A binder for this site on a Fic family protein faces a mixed chemical problem. The target's helices present leucines, isoleucines and aromatic rings, interspersed with lysines, glutamates and asparagines. The binder has to cover the oily surface without stranding polar groups away from water or a partner.

The target sequence is: MVTTLMEKLFKWMNEVKDKINPLILSSIFHYEFVFIHPFSDGNGRTARLWQTALLSNWKPLFKYIPIESIIRSNQEKYYNVIQKYNLVGNSNKFIEFMLEVILDAVKEMVRTTQETTQEKILNLIRDNTSITQKEMANILGMTRDGISYNIRILREKGILEIIGSTKNGEWKIYDKI

The starting design, a 63-residue minibinder that meets the target with two helices, is: MTEDERNEIAIIFYAKILARILMLMNGIPLDNEEAFQRLAEEMTAQFRIASESERKFRKKDLQ

Modelled complex:
């Protein structure tokens, strides 16, 4: 019975993989794998590794999102939503949990990357108040568009401004809220 | 409220979460309402496909 159920799960996955987003596919697969319970132990860990592998094959950024660690930090809710499926017979609560966890992880990754980049930009300006965005991009190994985006955020926050002409201006850093 | 109505509400909610994930991954500002609406509608359609296919998969196992 378990072997037959696992064959059906893989058949289902192959039938839908070109029709639905991998975030949906991998979350349903994760849940169904845990429900079928093909191994004596390690089913949760194996399901989480499969989900990470499916997502990483689709978008490499998922190699750097620590889904296993985030689930471990939410362990009680994770097991609770799995247990509720056994009672009500659908995966909706599990899918909601997984998507919310992934959303929070992606938000944190984007925020941390922007904050680190912004700190590096401010340090370059402190060292040279006449530094150009082209020079920043070269030093930091970033595109000029990436530098411009982060400078726009810093100016919108009131932290940074340019004083004088666009050709000969200087940067000024403010400590503002 | 029927189970079908609960599932439809859940699908719409999941699709909105997924749209936000996709916007963040592609560098699209979250306040871009047009992009959000377009992505949410597409993800709703995909969730309906997945939910129906999963129900058919589970129904076969009960027979």
């Amino acid at each position: 019975m378990v072997t037959t159920l696992m064959e059906k799960l893989f058949k289902w996955m192959n039938e839908v993989k070109d029709k639905i987003n991998p975030l949906i596919l991998s979350s349903i697969f994760h849940y169904e794998f845990v429900f079928i319970h093909p191994f004596s132990d390690g089913n949760g860990r194996t399901a989480r590794l499969w989900q990470t592998a499916l997502l990483s094959n689709w978008k490499p950024l998922f190699k750097y999102i620590p889904i296993e660690s985030i689930i471990r930090s939410n362990q009680e809710k994770y097991y609770n939503v799995i247990q509720k499926y056994n009672l009500v017979g659908n995966s909706n609560k599990f899918i909601e949990f997984m998507l919310e966890v992934i959303l929070d992880a992606v938000k944190e990754m984007v925020r941390t990357t922007q904050e680190t980049t912004q700190e590096k930009i401010l340090n370059l300006i402190r060292d040279n108040t006449s530094i150009t965005q082209k020079e920043m991009a070269n030093i930091l190994g970033m595109t000029r568009d990436g530098i411009s985006y982060n400078i726009r955020i810093l100016r919108e926050k009131g932290i940074l401004e340019i004083i004088g002409s666009t050709k000969n201006g200087e940067w000024k850093i403010y400590d503002k809220i | 409220m029927t189970e079908d109505e609960r599932n439809e509400i859940a699908i719409i909610f999941y699709a909105k979460i997924l749209a936000r994930i996709l916007m963040l991954m592609n560098g699209i500002p979250l306040d871009n309402e047009e992009a959000f609406q377009r992505l949410a509608e597409e993800m709703t359609a995909q969730f309906r496909i997945a939910s129906e296919s999963e129900r058919k998969f589970r129904k076969k196992d009960l027979q």

All structures and binding effects here are computed, and only experiments could confirm them. Each variant makes its swaps in the baseline, meaning the best binder so far, and is compared with it.

What happens with Tyr14His and Ala50Leu together? Predicted binding is weaker. In the baseline, Tyr14 on the first helix lies against the target's Asn92, Ile95, Glu96 and Leu99 and hydrogen-bonds to the Asn92 backbone, while Ala50 on the second touches the target's Ile20. Histidine may cover less oily surface, or leucine may crowd its neighbors. The variant has no reliably modelled position on the target, so neither idea can be checked.

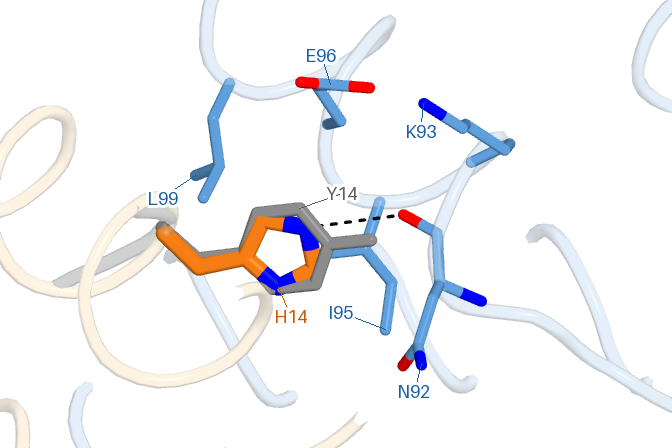
Tyr14His near the target's Asn92, Ile95, Glu96 and Leu99, with the old side chain gray, the new one orange and target residues blue. In every panel, a dashed line is a polar contact in that particular model; only those that persist from model to model count as bonds in the text.

How do Asn7Tyr and Ile17Tyr fare on the first helix? The pair is expected to hurt. The binder's Asn7 had hydrogen-bonded to the target's Asn92, and its Ile17 had rested on the target's Leu99 and Leu103. Large rings might fit poorly in either place, but the modelled complex is too uncertain to show where they go or which matters.

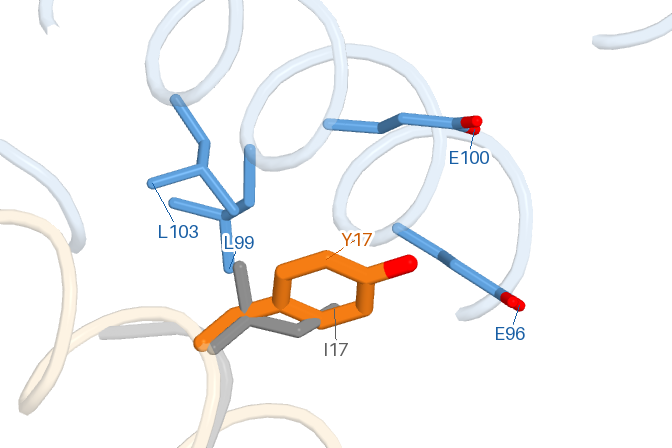
Ile17Tyr beside the target's Glu96, Leu99, Glu100 and Leu103.

What about Met25Tyr with Gln46Trp? Predicted affinity falls sharply. The binder's flexible Met25 had settled among the target's Trp58, Lys59, Leu61 and Phe62. Its Gln46 had touched the target's loop at Ile20 and hydrogen-bonded to the backbone of Asn21. Rigid bulk is a plausible problem at either site, though no dependable arrangement emerges and the swaps cannot be judged separately.

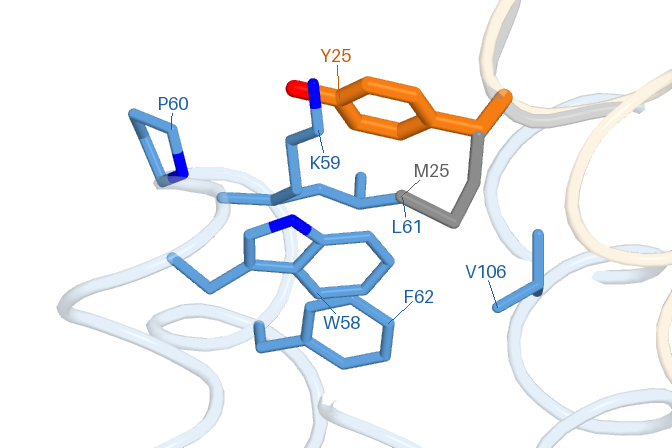
Met25Tyr with the target's Trp58, Lys59, Leu61 and Phe62.

Does Asn32Asp, in the binder's loop, make a difference? Predicted binding stays about the same. Neither the amide nor the acid keeps up contact with the target, so the added charge presumably faces water. The starting design remains the baseline.

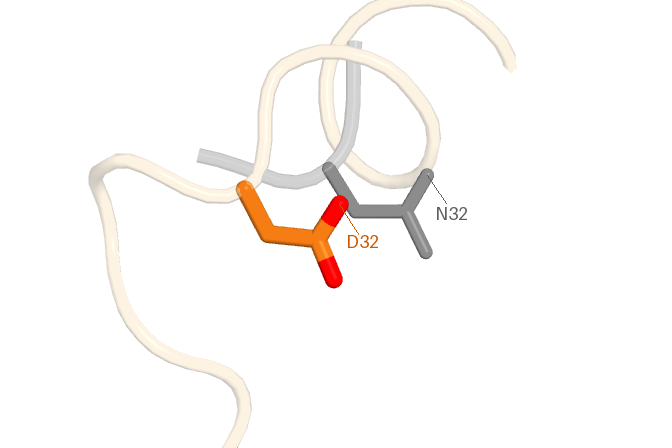
Asn32Asp, with no target residue near enough to be drawn.

What follows from Glu8Tyr and Asp61Asn? The modelled interaction gets stronger, and both swaps are carried forward. Binder position 8 has no lasting contact before or after. Near the end of the second helix, Asp61 had touched the target's Leu5 and formed a salt bridge with its Lys8, whereas Asn61 lies against that lysine and hydrogen-bonds to it. The binder's Leu62 now reaches the target's Leu5 and Phe35, and its Phe57 reaches Trp12. Better seating of this helix may outweigh the lost salt bridge, but neither swap can be credited alone.

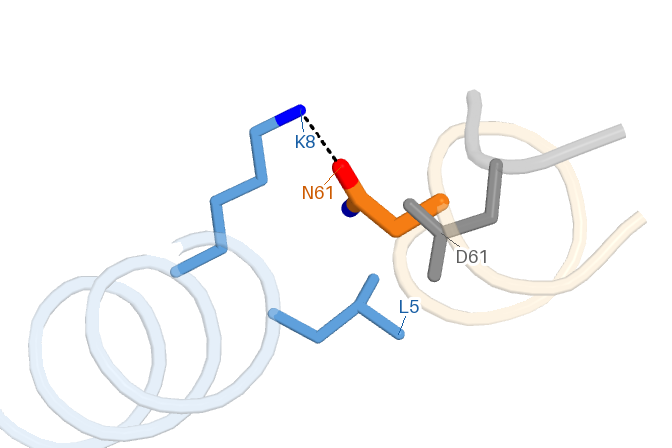
Asp61Asn next to the target's Leu5 and Lys8.

And Gln46His, on the second helix? It is predicted to strengthen binding, so it joins the baseline. Histidine keeps glutamine's contact with the target's Ile20 and its hydrogen bond to the Asn21 backbone, and also lies against Asn21 itself. Elsewhere, the binder's Pro29 meets the target's Tyr149. A compact polar ring seems to suit this loop, perhaps because it offers both a flat face and a hydrogen-bonding edge.

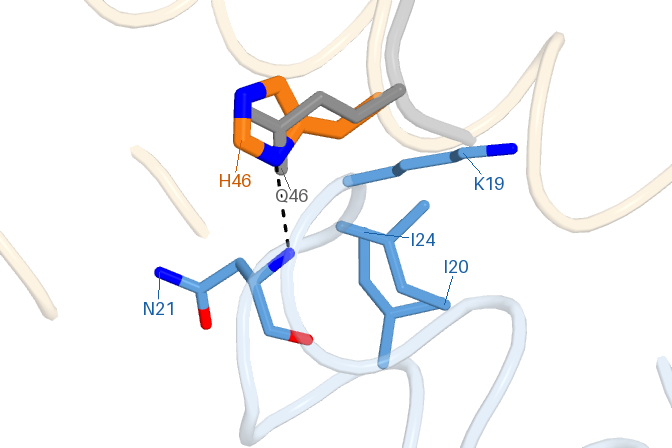
Gln46His alongside the target's Lys19, Ile20, Asn21 and Ile24.

What does Phe57Leu do? Predicted affinity hardly moves, and phenylalanine stays. The ring had contacted the target's Lys8, Leu9 and Trp12. Leucine keeps Lys8 and Trp12 and trades Leu9 for Glu32, while the binder's Asn61 shifts from the target's Lys8 to Leu5. Nonpolar bulk appears to serve here even without an aromatic ring.

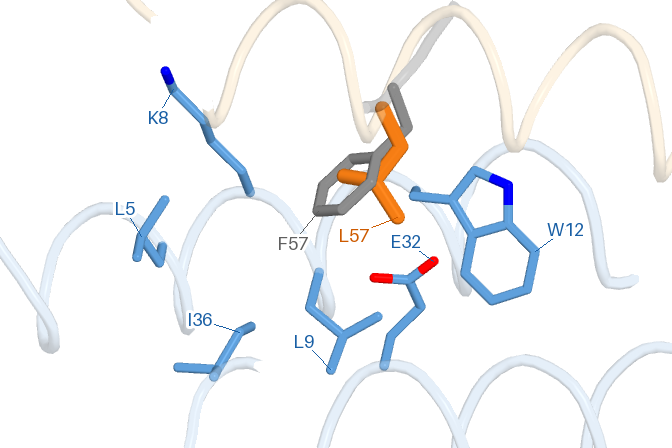
Phe57Leu among the target's Lys8, Leu9, Trp12 and Glu32.

How does the first helix take Ile21Gln? Predicted binding is much weaker, and the swap is dropped. Isoleucine had nestled among the target's Leu23, Leu99, Ile102 and Leu103. Glutamine still touches Leu23 and Leu103 and reaches Val106, but loses Leu99 and Ile102. The likely cost is an amide shielded from water among side chains that cannot hydrogen-bond to it. New hydrogen bonds elsewhere, to the target's Glu100 and Lys59, do not make up the difference.

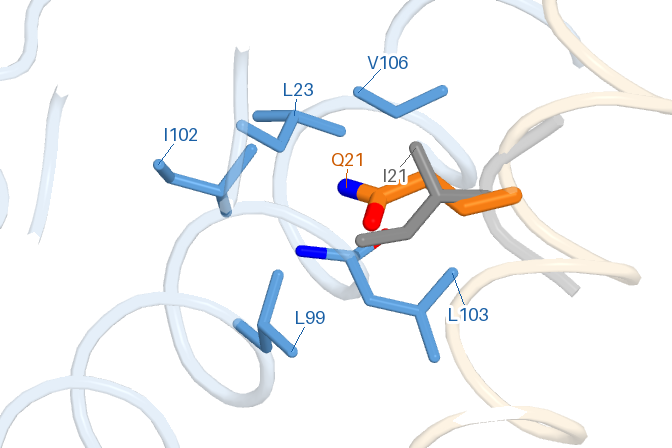
Ile21Gln amid the target's Leu23, Leu99, Ile102, Leu103 and Val106.

What comes of Leu18Ala, a turn earlier on that helix? Predicted affinity rises, and alanine enters the baseline. Leucine had pressed on the target's Asn21, Leu23 and Ile24, while alanine only grazes Leu23 and Leu99. Some other contacts go too, including a salt bridge from the binder's Asp31 to the target's Arg152. However, the binder's Tyr14 now reaches the target's Ile24 and hydrogen-bonds to Asn92, which the binder's Ala10 also touches. Removing bulk may let the helix settle more comfortably.

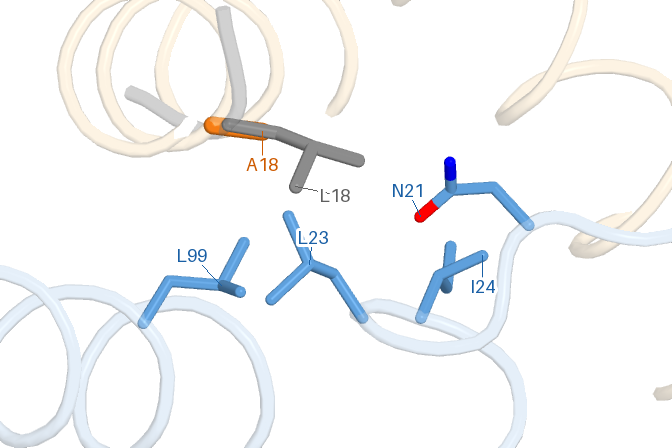
Leu18Ala facing the target's Asn21, Leu23, Ile24 and Leu99.

Where does Phe47Leu, on the second helix, leave the design? The modelled interaction gets far weaker, so phenylalanine is retained. Both side chains touch the target's Ile24, and that contact alone does not explain the result. The binder's Tyr14 and Ala50 both lose Ile24, though, and its Ala10 loses the target's Asn92. The ring may help hold both helices in position around this patch.

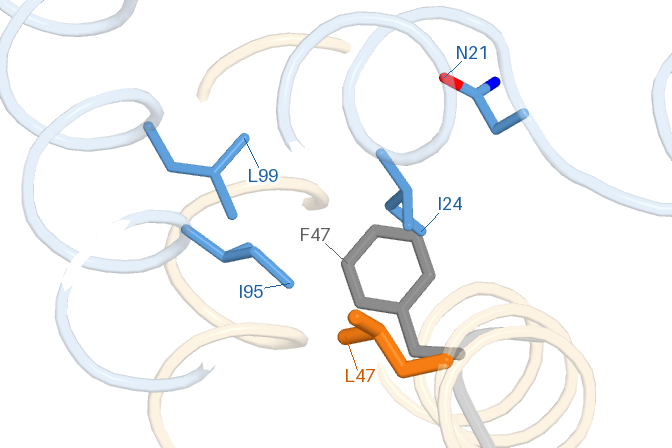
Phe47Leu near the target's Asn21, Ile24, Ile95 and Leu99.

What is the effect of Ile17Leu? Predicted binding is essentially unchanged, and the baseline keeps isoleucine. Both isomers lie on the target's Leu99 and Glu100, with leucine touching Glu96 in place of Leu103. This position seems to accept either branching pattern in a medium-sized nonpolar side chain.

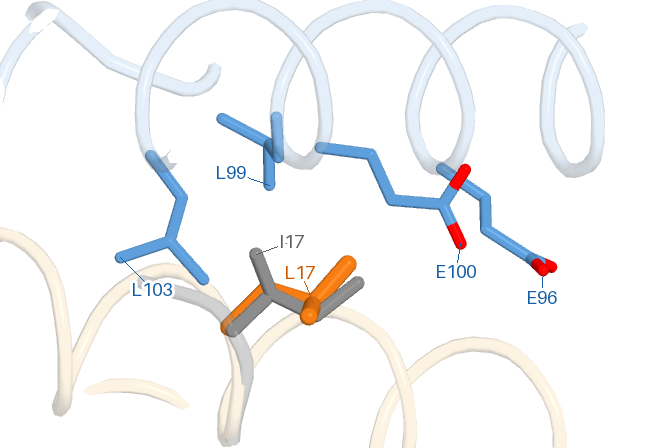
Ile17Leu against the target's Glu96, Leu99, Glu100 and Leu103.

How about Ala18Ser? It is expected to hurt a great deal, and alanine stays. Serine, like alanine, only brushes the target's Leu23 and Leu99, while the binder's Tyr14 and Ala50 lose the target's Ile24. A hydroxyl may be costly in these oily surroundings, and serine also favors helices less than alanine does. Taken with the leucine comparison, this suggests that position 18 should be both small and nonpolar.

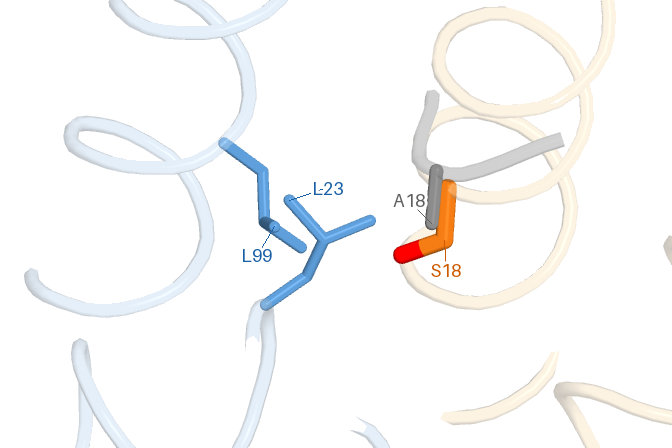
Ala18Ser opposite the target's Leu23 and Leu99.

What does the charge reversal Glu54Lys bring? It is predicted to weaken binding and is not kept. The binder's Glu54 sits close to the target's Glu32, an apparent repulsion that lysine removes while still touching Ile28 and hydrogen-bonding to Ser91. Yet lysine forms no salt bridge with Glu32, and the binder's Tyr14 and Ala50 again lose the target's Ile24. The local contacts offer no clear explanation, and nearby like charges are evidently a poor guide on their own.

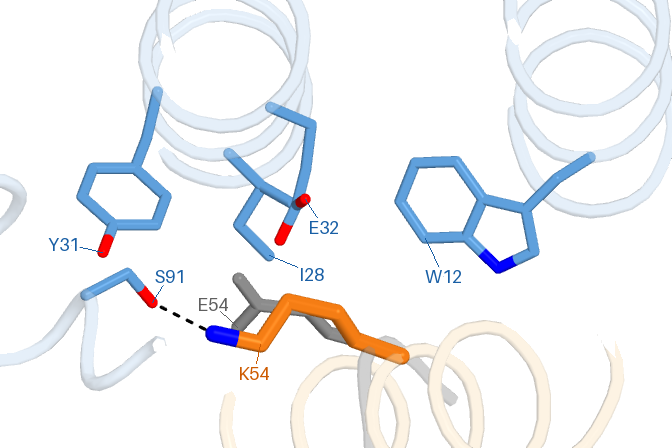
Glu54Lys with the target's Ile28, Glu32 and Ser91.

What if Tyr14Leu and Met25Leu arrive together? The modelled interaction is about as strong as before, and neither is adopted. The binder's Leu14 still covers the target's Asn92, Ile95, Glu96 and Leu99, without tyrosine's hydrogen bond or reach to Ile24. Its Leu25 keeps the target's Trp58, Leu61 and Phe62, exchanging Lys59 for Val106. Nonpolar coverage may be the main need at both positions, although opposing effects could be cancelling.

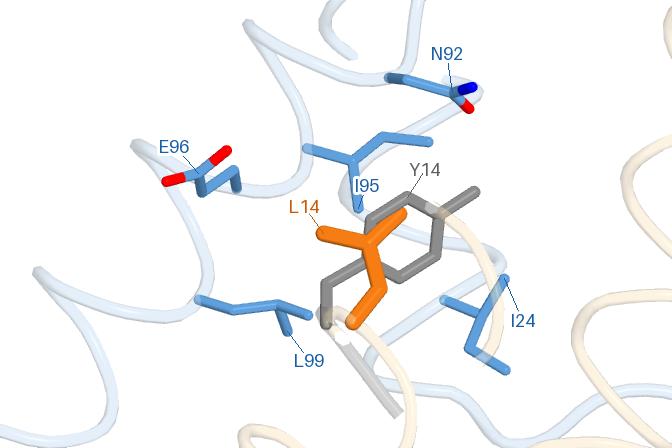
Tyr14Leu beside the target's Ile24, Asn92, Ile95, Glu96 and Leu99.

Does Arg58Gln, on the second helix, change things? Predicted affinity holds roughly steady, so arginine remains. It forms a salt bridge with the target's Glu32, touches Phe35 and Gly89, and hydrogen-bonds to the Gly89 backbone. Glutamine loses the Phe35 contact but keeps the backbone bond and makes a neutral hydrogen bond to Glu32. Donating hydrogen bonds seems to matter more here than carrying a charge.

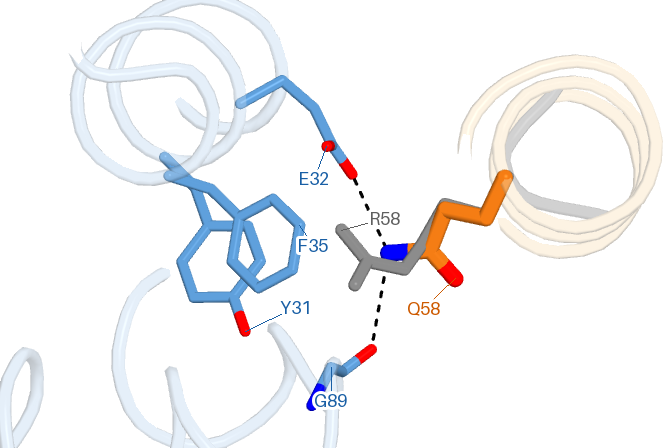
Arg58Gln near the target's Glu32, Phe35 and Gly89.

What do Glu3Ile and Ser53Arg do as a pair? They make little difference to predicted binding and are left out. Binder position 3 stays clear of the target either way. The binder's Ser53 had hydrogen-bonded to the target's Trp12, whereas arginine stretches over Val16 and Ile20, bringing its charge near Lys19. Added packing may offset the lost bond and the repulsion.

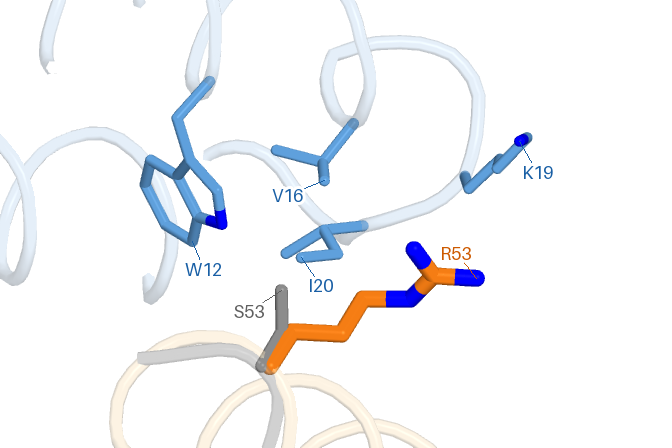
Ser53Arg with the target's Trp12, Val16, Lys19 and Ile20.

How does Phe13Lys compare, on the first helix? Predicted binding is much the same, and phenylalanine is kept. Both side chains lie against the target's Glu96. Lysine adds a salt bridge to it but also approaches the target's Lys93, so attraction and repulsion may roughly balance.

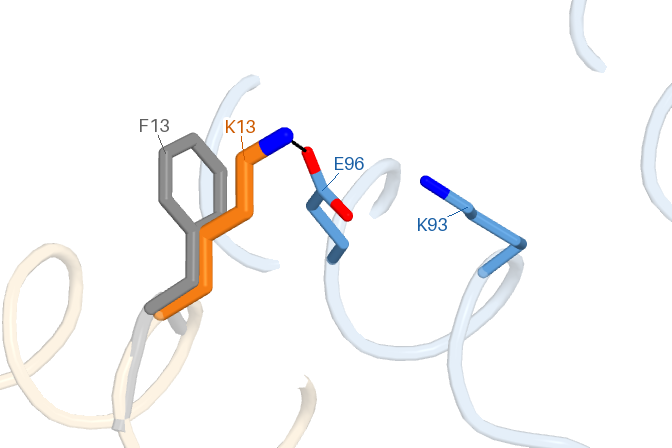
Phe13Lys next to the target's Lys93 and Glu96.

And what of Ala10Pro? The modelled interaction gets weaker, so alanine stays. Proline gives up alanine's contact with the target's Asn92. The binder's Asn7 loses its hydrogen bond to that residue, and its Tyr14 shifts to bonding with the Asn92 backbone and loses the target's Ile24. Proline lacks the backbone hydrogen that a helix uses for its own bonding, so it probably distorts this stretch.

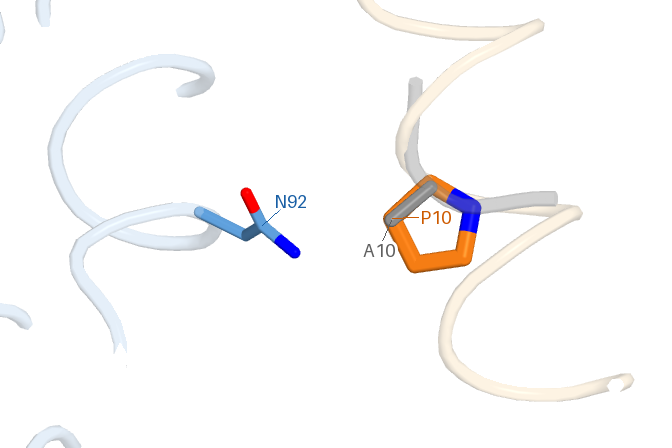
Ala10Pro beside the target's Asn92.

The best design overall carries Glu8Tyr, Leu18Ala, Gln46His and Asp61Asn. Its predicted binding is far stronger than that of the starting design, and its interface is modelled with confidence.

Its sequence is: MTEDERNYIAIIFYAKIAARILMLMNGIPLDNEEAFQRLAEEMTAHFRIASESERKFRKKNLQ

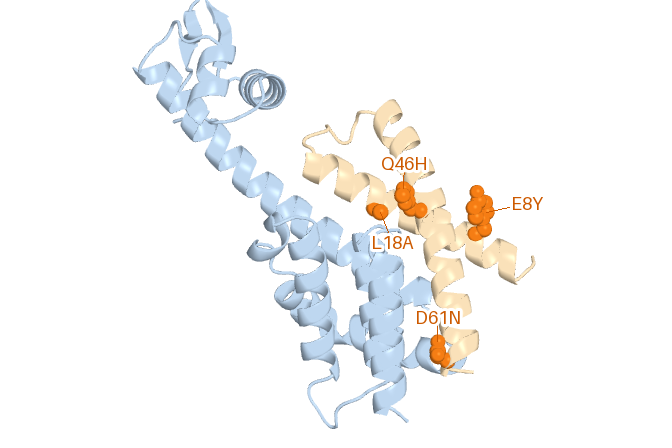
The final complex, with the target pale blue, the binder pale orange and side chains that differ from the start shown as orange spheres.

For this target, the predictions favor a closely fitted nonpolar core. The binder's Ile21 sits among the target's Leu23, Leu99, Ile102 and Leu103, its Phe47 rests on the target's Ile24, and a small alanine at binder position 18 appears to leave room for the fit. Around that core, binder positions 14, 17, 25 and 57 carry hydrophobic bulk and tolerate leucine, though 14 and 25 were tested that way only together.

Toward the edges, the predictions favor histidine at binder position 46, glutamate over lysine at 54, and a hydrogen-bond donor at 58 facing the target's Glu32 and Gly89. Tyr8 and Asn61 are supported as a pair, and extra salt bridges bring no dependable gain. The predictions argue against polar side chains at binder positions 18 and 21, a smaller side chain at 47, and proline at 10. They also counsel caution over crowding the interface with large rings, although that evidence comes only from paired swaps.